Binding this site means covering a mostly greasy patch without wasting the polar groups around it. Isoleucine, leucine and valine side chains favor apolar partners, while exposed backbone and a few charged residues call for hydrogen bonds or an opposite charge. The target is a dehydratase from an Actinomycetota bacterium, and the binder is a nanobody, which reaches it mainly through its three CDR loops. Every structure here is a computer model, and every binding effect is a prediction scored from such modelled interfaces, not a measurement.

Target sequence: MTLISYCDLHVGLELPAQEFVFTRVDLIKYAGASGDFNVIHWNERVATEVGLPSVIAHGMLTMGTVIRVVTDWLGDPGKITSYSARFTRPIPVPDSDEGATIKVTAKITELLENNQAVISILAIHNDVTVLAKTVVTVTLAS
Starting nanobody sequence: DVQLQESGGGLVQAGGSLRLSCAASGSIFSYSIKGWWRQAPGKEREFVARILFMEQPDLADSVKGRFTISIDSAENTLALQMNRLKPEDTAVYYCFAIGSRMYWGQGTQVTVSS

Numbers run sequentially along each chain. In the starting model, binder I33 (CDR1) covers target I40, V50 and L52. In CDR2, R50 hydrogen-bonds through its side chain to the backbone of target V50, and F53 rests on target I56. In CDR3, F96, I98 and M102 gather around target V50, with M102 also reaching V46, while G99 pairs backbone to backbone with target V39. This is the first baseline.

Variant 1: L52->F and G99->A

The substitutions are L52->F in CDR2 and G99->A in CDR3. Predicted binding is greatly reduced, so the baseline stays. Binder L52 only grazes target V50 and L52, whereas G99 holds the backbone pairing with V39. With both changed, the model finds no reliable placement. Phenylalanine's extra bulk at 52 may fit poorly, but the two effects cannot be separated.

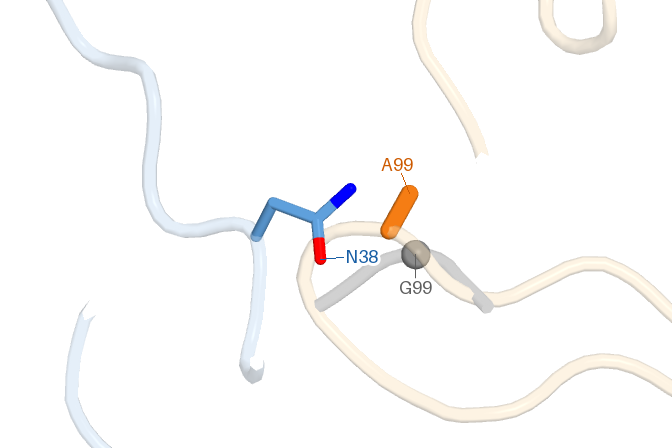
Close-up of G99->A beside target N38, with the old side chain in gray, the new one in orange and the target residue in blue. Each close-up shows one of several predicted models, with close polar atoms joined by dashes; the text counts only contacts that most of the models share.

Variant 2: F53->I, M54->I, R101->L and M102->Q

This variant combines F53->I and M54->I in CDR2 with R101->L and M102->Q in CDR3. Predicted binding drops sharply, and the baseline is kept. F53 had covered target I56, and M102 had covered V46 and V50; M54 had no lasting contact, and R101 only brushed V39. None of these contacts can be read with confidence now. One likely cost is glutamine's polar amide facing apolar valines.

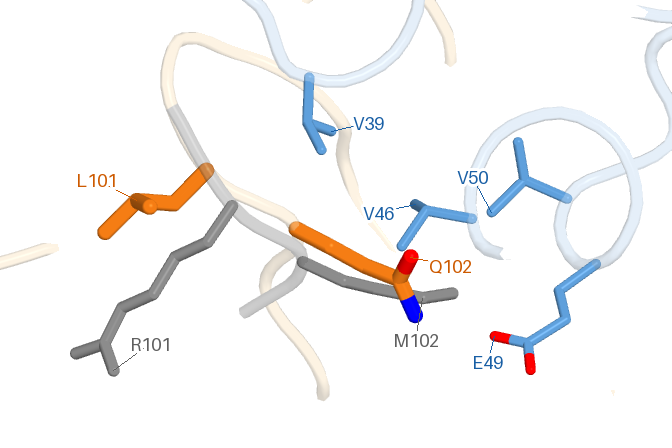
Close-up of M102->Q and R101->L near target V39, V46, E49 and V50.

Variant 3: R50->M, F53->E, G99->I and S100->I

Here R50->M and F53->E alter CDR2, while G99->I and S100->I alter CDR3. The result is a large reduction in predicted binding, and the baseline is unchanged. R50 had bonded to the backbone of target V50, F53 had met I56, G99 had paired with V39, and S100 had lightly touched the F37 to V39 stretch and W42. The modelled interface becomes unreliable. Methionine cannot replace arginine's side-chain hydrogen bond, which may contribute.

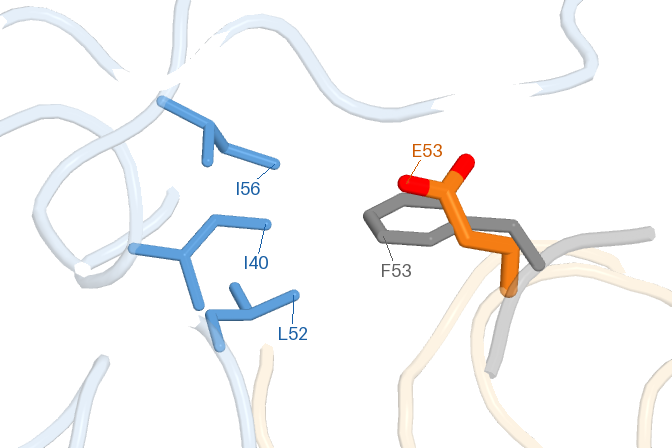
Close-up of F53->E, laid onto the earlier design's pose, near target I40, L52 and I56.

Variant 4: R50->Y and M54->W

Both substitutions, R50->Y and M54->W, are in CDR2. Predicted binding is again much reduced, leaving the baseline in place. R50 supplies both a hydrogen bond to the backbone of target V50 and packing against that residue; M54 has no steady partner. The variant yields no dependable binding mode. Tyrosine is polar but lacks arginine's long, flexible, charged chain, so it is probably a poor stand-in.

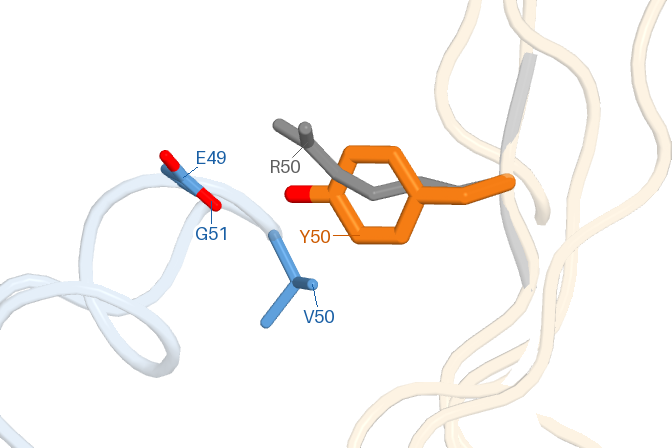
Close-up of R50->Y, laid onto the earlier design's pose, near target E49, V50 and G51.

Variant 5: I98->V and S100->T

Two CDR3 residues change: I98->V and S100->T. Predicted binding is improved, and this variant becomes the baseline. V98 still lies against target V50 and now also makes a hydrogen bond from its own backbone to N38. At 100, serine's fleeting touches give way to threonine packing on target F37. Threonine's additional methyl group plausibly helps there, though the pair was not split.

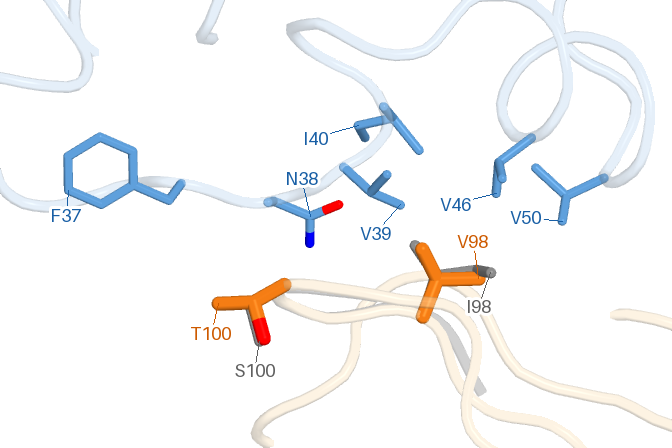
Close-up of I98->V and S100->T among target F37, N38, V39, I40, V46 and V50.

Variant 6: F53->G and T100->I

F53->G in CDR2 is joined by T100->I in CDR3. Predicted binding is reduced, so V98 and T100 remain in the baseline with F53. That phenylalanine had covered target I40 and I56; glycine has no side chain with which to do so. I100 also loses the firm contact with F37. S32 gains a hydrogen bond to N38 and L52 gains packing on P90, but these evidently do not compensate. The lost apolar cover at 53 is a reasonable suspect in this pose.

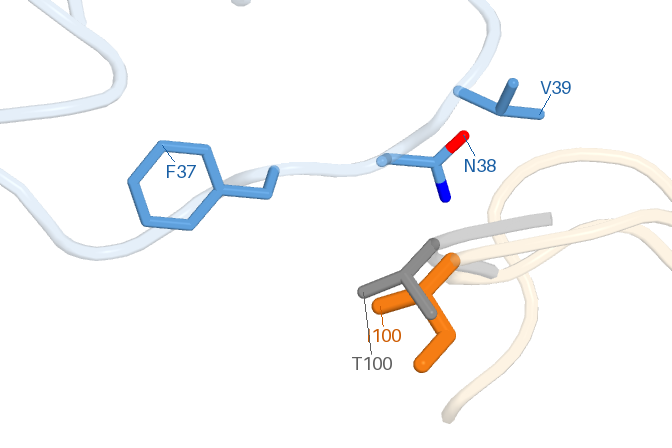
Close-up of T100->I near target F37, N38 and V39.

Variant 7: L52->Y and F96->Y

Tyrosine enters twice, through L52->Y in CDR2 and F96->Y in CDR3. Predicted binding is greatly reduced, and the baseline holds. Locally the new residues look busier: Y52 meets target L52, I56 and P90, and Y96 rests on V50. Yet the neighboring binder F53 loses I40 and I56. The larger Y52 may displace it, but the contacts do not fully account for so large a drop.

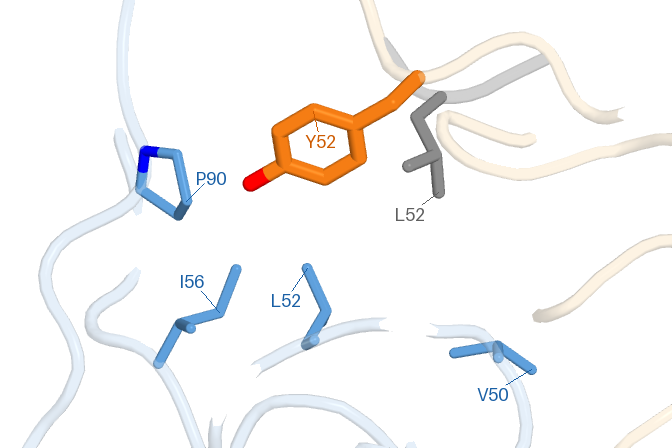
Close-up of L52->Y near target V50, L52, I56 and P90.

Variant 8: K34->M, G99->D, R101->H and M102->L

K34->M sits in CDR1; G99->D, R101->H and M102->L are in CDR3. Predicted binding is reduced, and the baseline carries on. D99 keeps the backbone pairing with target V39, and L102 keeps V46 but not V50. Elsewhere, S32 bonds to N38, W37 bonds to the backbone of E49, and F47 covers V50. Against those gains, R50 loses its bond and packing at V50, and F53 loses I40. Losing arginine's polar contact may matter, but no single substitution can be blamed.

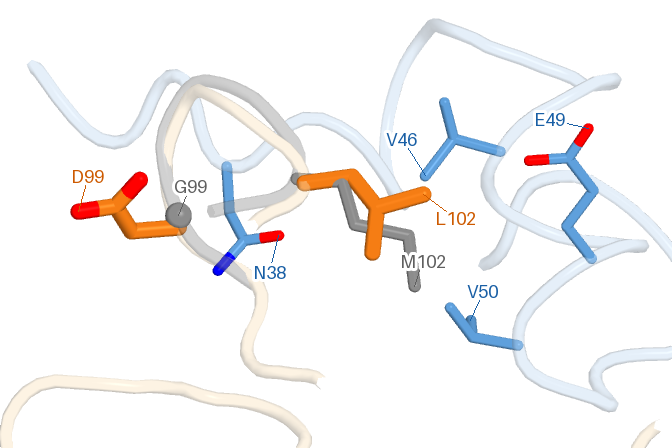
Close-up of M102->L and G99->D near target N38, V46, E49 and V50.

Variant 9: R50->F, L52->I, V98->P and R101->L

CDR2 takes R50->F and L52->I, and CDR3 takes V98->P and R101->L. Predicted binding falls heavily; the baseline does not move. R50 had anchored to the backbone of target V50, while V98 had packed on V50 and bonded through its backbone to N38. L52 and R101 had made only light contacts. No trustworthy arrangement remains. Phenylalanine's side chain cannot form arginine's hydrogen bond, a probable part of the loss.

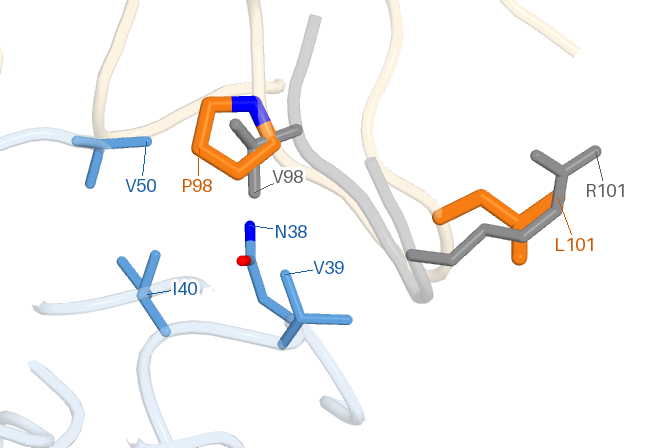
Close-up of V98->P and R101->L near target N38, V39, I40 and V50.

Variant 10: Q56->M and D58->Y

The substitutions Q56->M and D58->Y both fall in CDR2, at residues with no steady contact. Predicted binding is improved, and both enter the baseline. M56 now packs on target F87, T88 and R89, while Y58 just grazes G51. The whole binder also shifts: W37 bonds to the backbone of E49 and F47 covers V50 and G51, whereas R50 leaves V50 and F53 leaves I40. Methionine's longer, apolar side chain likely favors the new contact surface.

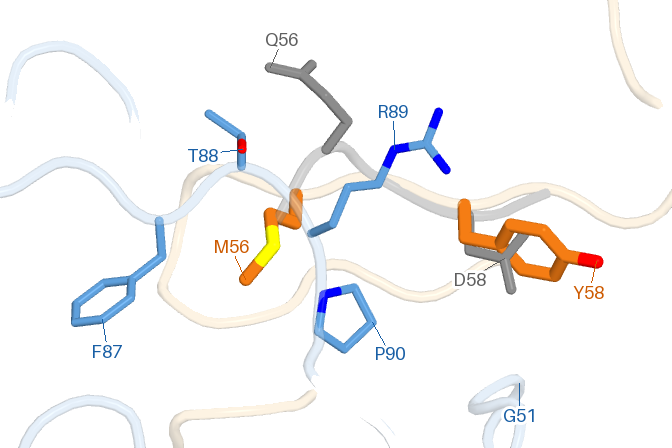
Close-up of Q56->M and D58->Y, with the old binder laid onto the new pose, near target G51, F87, T88, R89 and P90.

Variant 11: P57->T and G99->D

P57->T is in CDR2 and G99->D in CDR3. Predicted binding is essentially unchanged, and the baseline is retained. Residue 57 has no steady target contact before or after, and D99 preserves the backbone pairing with V39. M102 gains packing on target V46 and V50 without a visible benefit. Since the bond at 99 is made by backbone, a new side chain there need not break it.

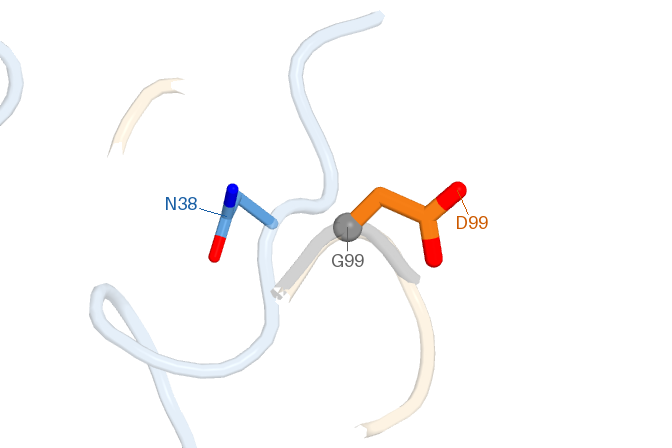
Close-up of G99->D near target N38.

Variant 12: I33->R and E55->Q

I33->R changes CDR1, and E55->Q changes CDR2. Predicted binding is greatly reduced; the baseline stands. I33 had covered target I40, V50 and L52, and E55 had formed a salt bridge with target R86. Glutamine, being uncharged, cannot keep that bridge, and the model gives no firm interface to inspect. Placing arginine's charge against an apolar surface is a likely further penalty.

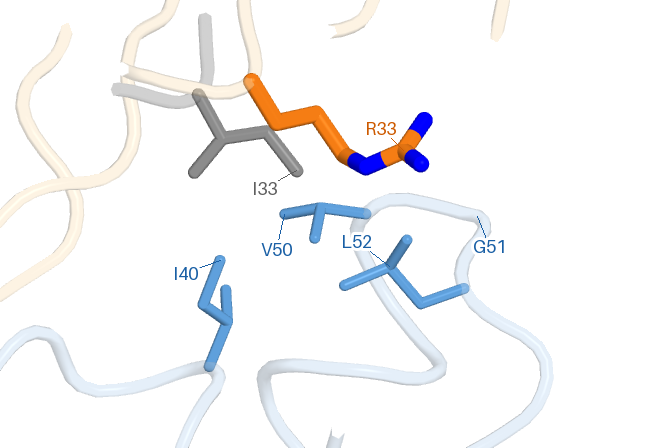
Close-up of I33->R near target I40, V50, G51 and L52.

Variant 13: Y31->F, I33->V, F53->D and M102->L

CDR1 receives Y31->F and I33->V, CDR2 receives F53->D, and CDR3 receives M102->L. Predicted binding is improved, and all four are carried forward. Residue 31 stays out of steady contact. V33 keeps target I40 and V50 but gives up L52, and D53 drops F53's packing on G59 and F87. L102 settles on V46, R50 gains packing and a side-chain bond to the backbone of G51, and V98 adds I40. Leucine's apolar match to V46 may help, though the substitutions were not tested apart.

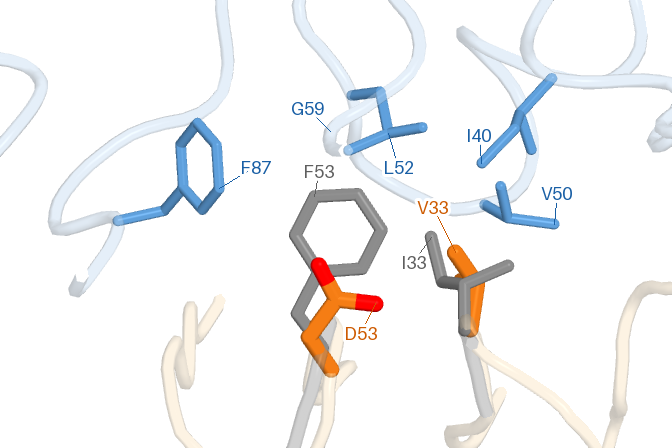
Close-up of I33->V and F53->D near target I40, V50, L52, G59 and F87.

Variant 14: M54->K and R101->H

M54->K lies in CDR2 and R101->H in CDR3. Predicted binding stays about the same, so the baseline is not replaced. Neither M54 nor K54 holds a target contact, and both R101 and H101 merely skim target V39. With so little interaction at either position, a near-neutral result is unsurprising.

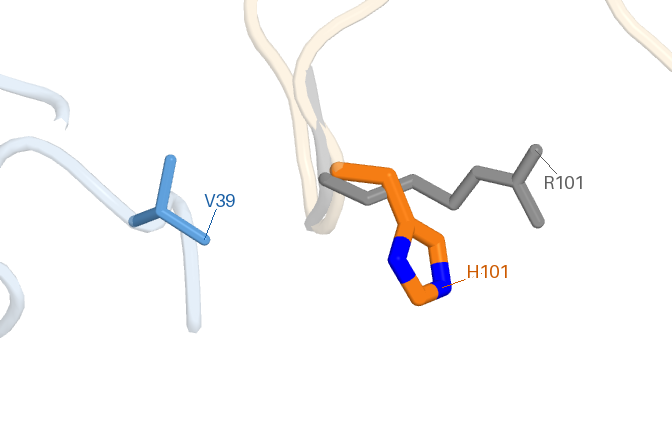
Close-up of R101->H near target V39.

Variant 15: V33->L and R50->S

V33->L alters CDR1 and R50->S alters CDR2. Predicted binding is reduced, and the baseline persists. L33 keeps target I40 and V50 and adds L52. S50 bonds to the backbone of V50, but R50's bond and packing at G51 disappear. Y58 picks up L52 and P90, while binder L52 loses P90 and L102 loses V46. Serine's much smaller side chain probably cannot replace arginine's coverage.

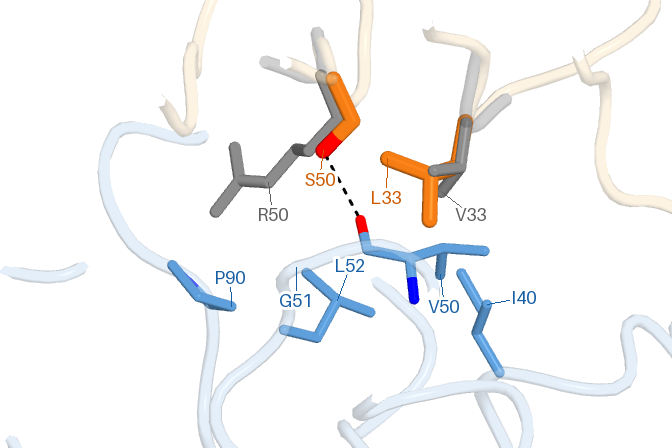
Close-up of V33->L and R50->S near target I40, V50, G51, L52 and P90.

Variant 16: E55->L and F96->N

E55->L is in CDR2, and F96->N is in CDR3. Predicted binding is greatly reduced, leaving the baseline as it was. L55 packs on target F87, T88, R89 and P90 but loses the salt bridge with R86; N96 only skims V50. W37 and L102 gain packing on V50, yet W37 loses its bond to the backbone of E49 and F47 loses V50 and G51. Removing the charge that pairs with R86 is a plausible contributor.

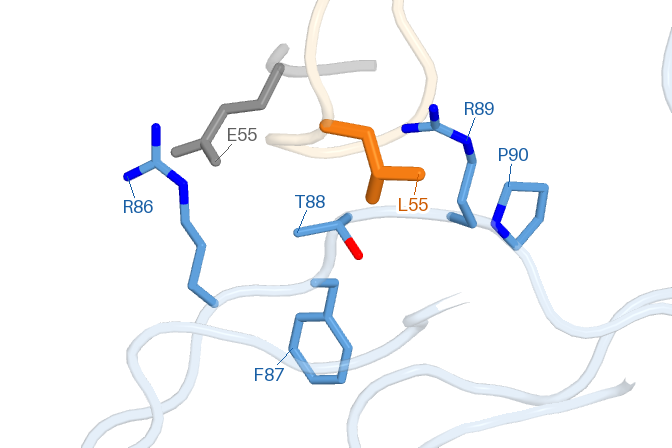
Close-up of E55->L near target R86, F87, T88, R89 and P90.

Variant 17: V33->W and V98->Q

V33->W changes CDR1, and V98->Q changes CDR3. Predicted binding is greatly reduced, so the baseline remains. Both valines had packed on target I40 and V50, with V98 also bonding through its backbone to N38. The model offers no convincing replacement interface. Glutamine's polar side chain is likely a poor match for this apolar pair, although tryptophan's bulk could also contribute.

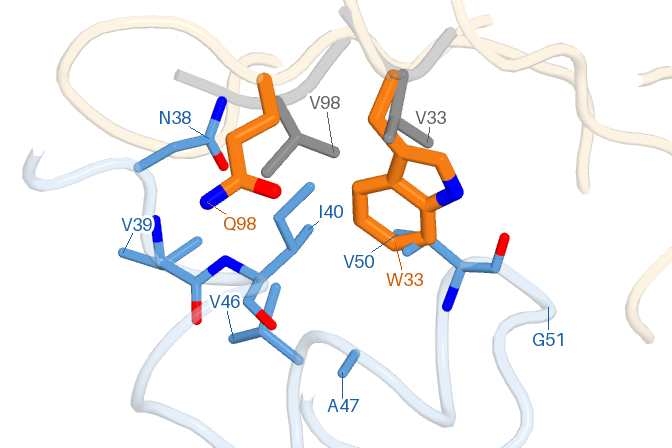
Close-up of V98->Q and V33->W, laid onto the earlier design's pose, near target N38, V39, I40, V46, A47, V50 and G51.

The last baseline, set by variant 13, is the best design overall, with predicted binding greatly improved over the start.

Final nanobody sequence: DVQLQESGGGLVQAGGSLRLSCAASGSIFSFSVKGWWRQAPGKEREFVARILDMEMPYLADSVKGRFTISIDSAENTLALQMNRLKPEDTAVYYCFAVGTRLYWGQGTQVTVSS

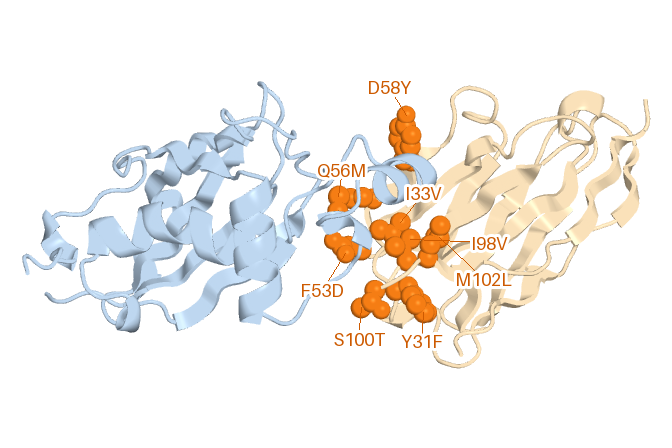
The whole final complex, with the target in pale blue, the binder in pale orange and the side chains that differ from the start as orange spheres.

What this target wants from a binder

The predictions favor a compact apolar core over target I40, V46 and V50. Binder valines suit 33 and 98, phenylalanine suits 96, and leucine suits 102. Polar, charged or much bulkier replacements in this core appear only in variants that fall, though always alongside other changes. L52 is best left alone: F, Y and I all accompany large losses.

Around that core, polar partners matter. Keep arginine at 50, where every replacement tried coincides with weaker predicted binding, and glutamate at 55, which can pair with target R86. Methionine at 56 offers apolar cover for F87 and its neighbors, while threonine at 100 can pack on F37. Position 99 mainly needs its backbone pairing with V39; aspartate is tolerated in one neutral variant, while alanine and isoleucine remain unresolved. Framework W37 and F47 also contribute in the final model, but were never varied.

Positions 54, 57 and 101 look permissive, at least for K, T and H respectively. Position 53 depends on the pose: aspartate belongs to an improved combination, so an aromatic there is not essential. Above all, avoid burying charge or polarity against the valines and isoleucine, and do not trade away the R50 or E55 interactions simply to gain apolar contact.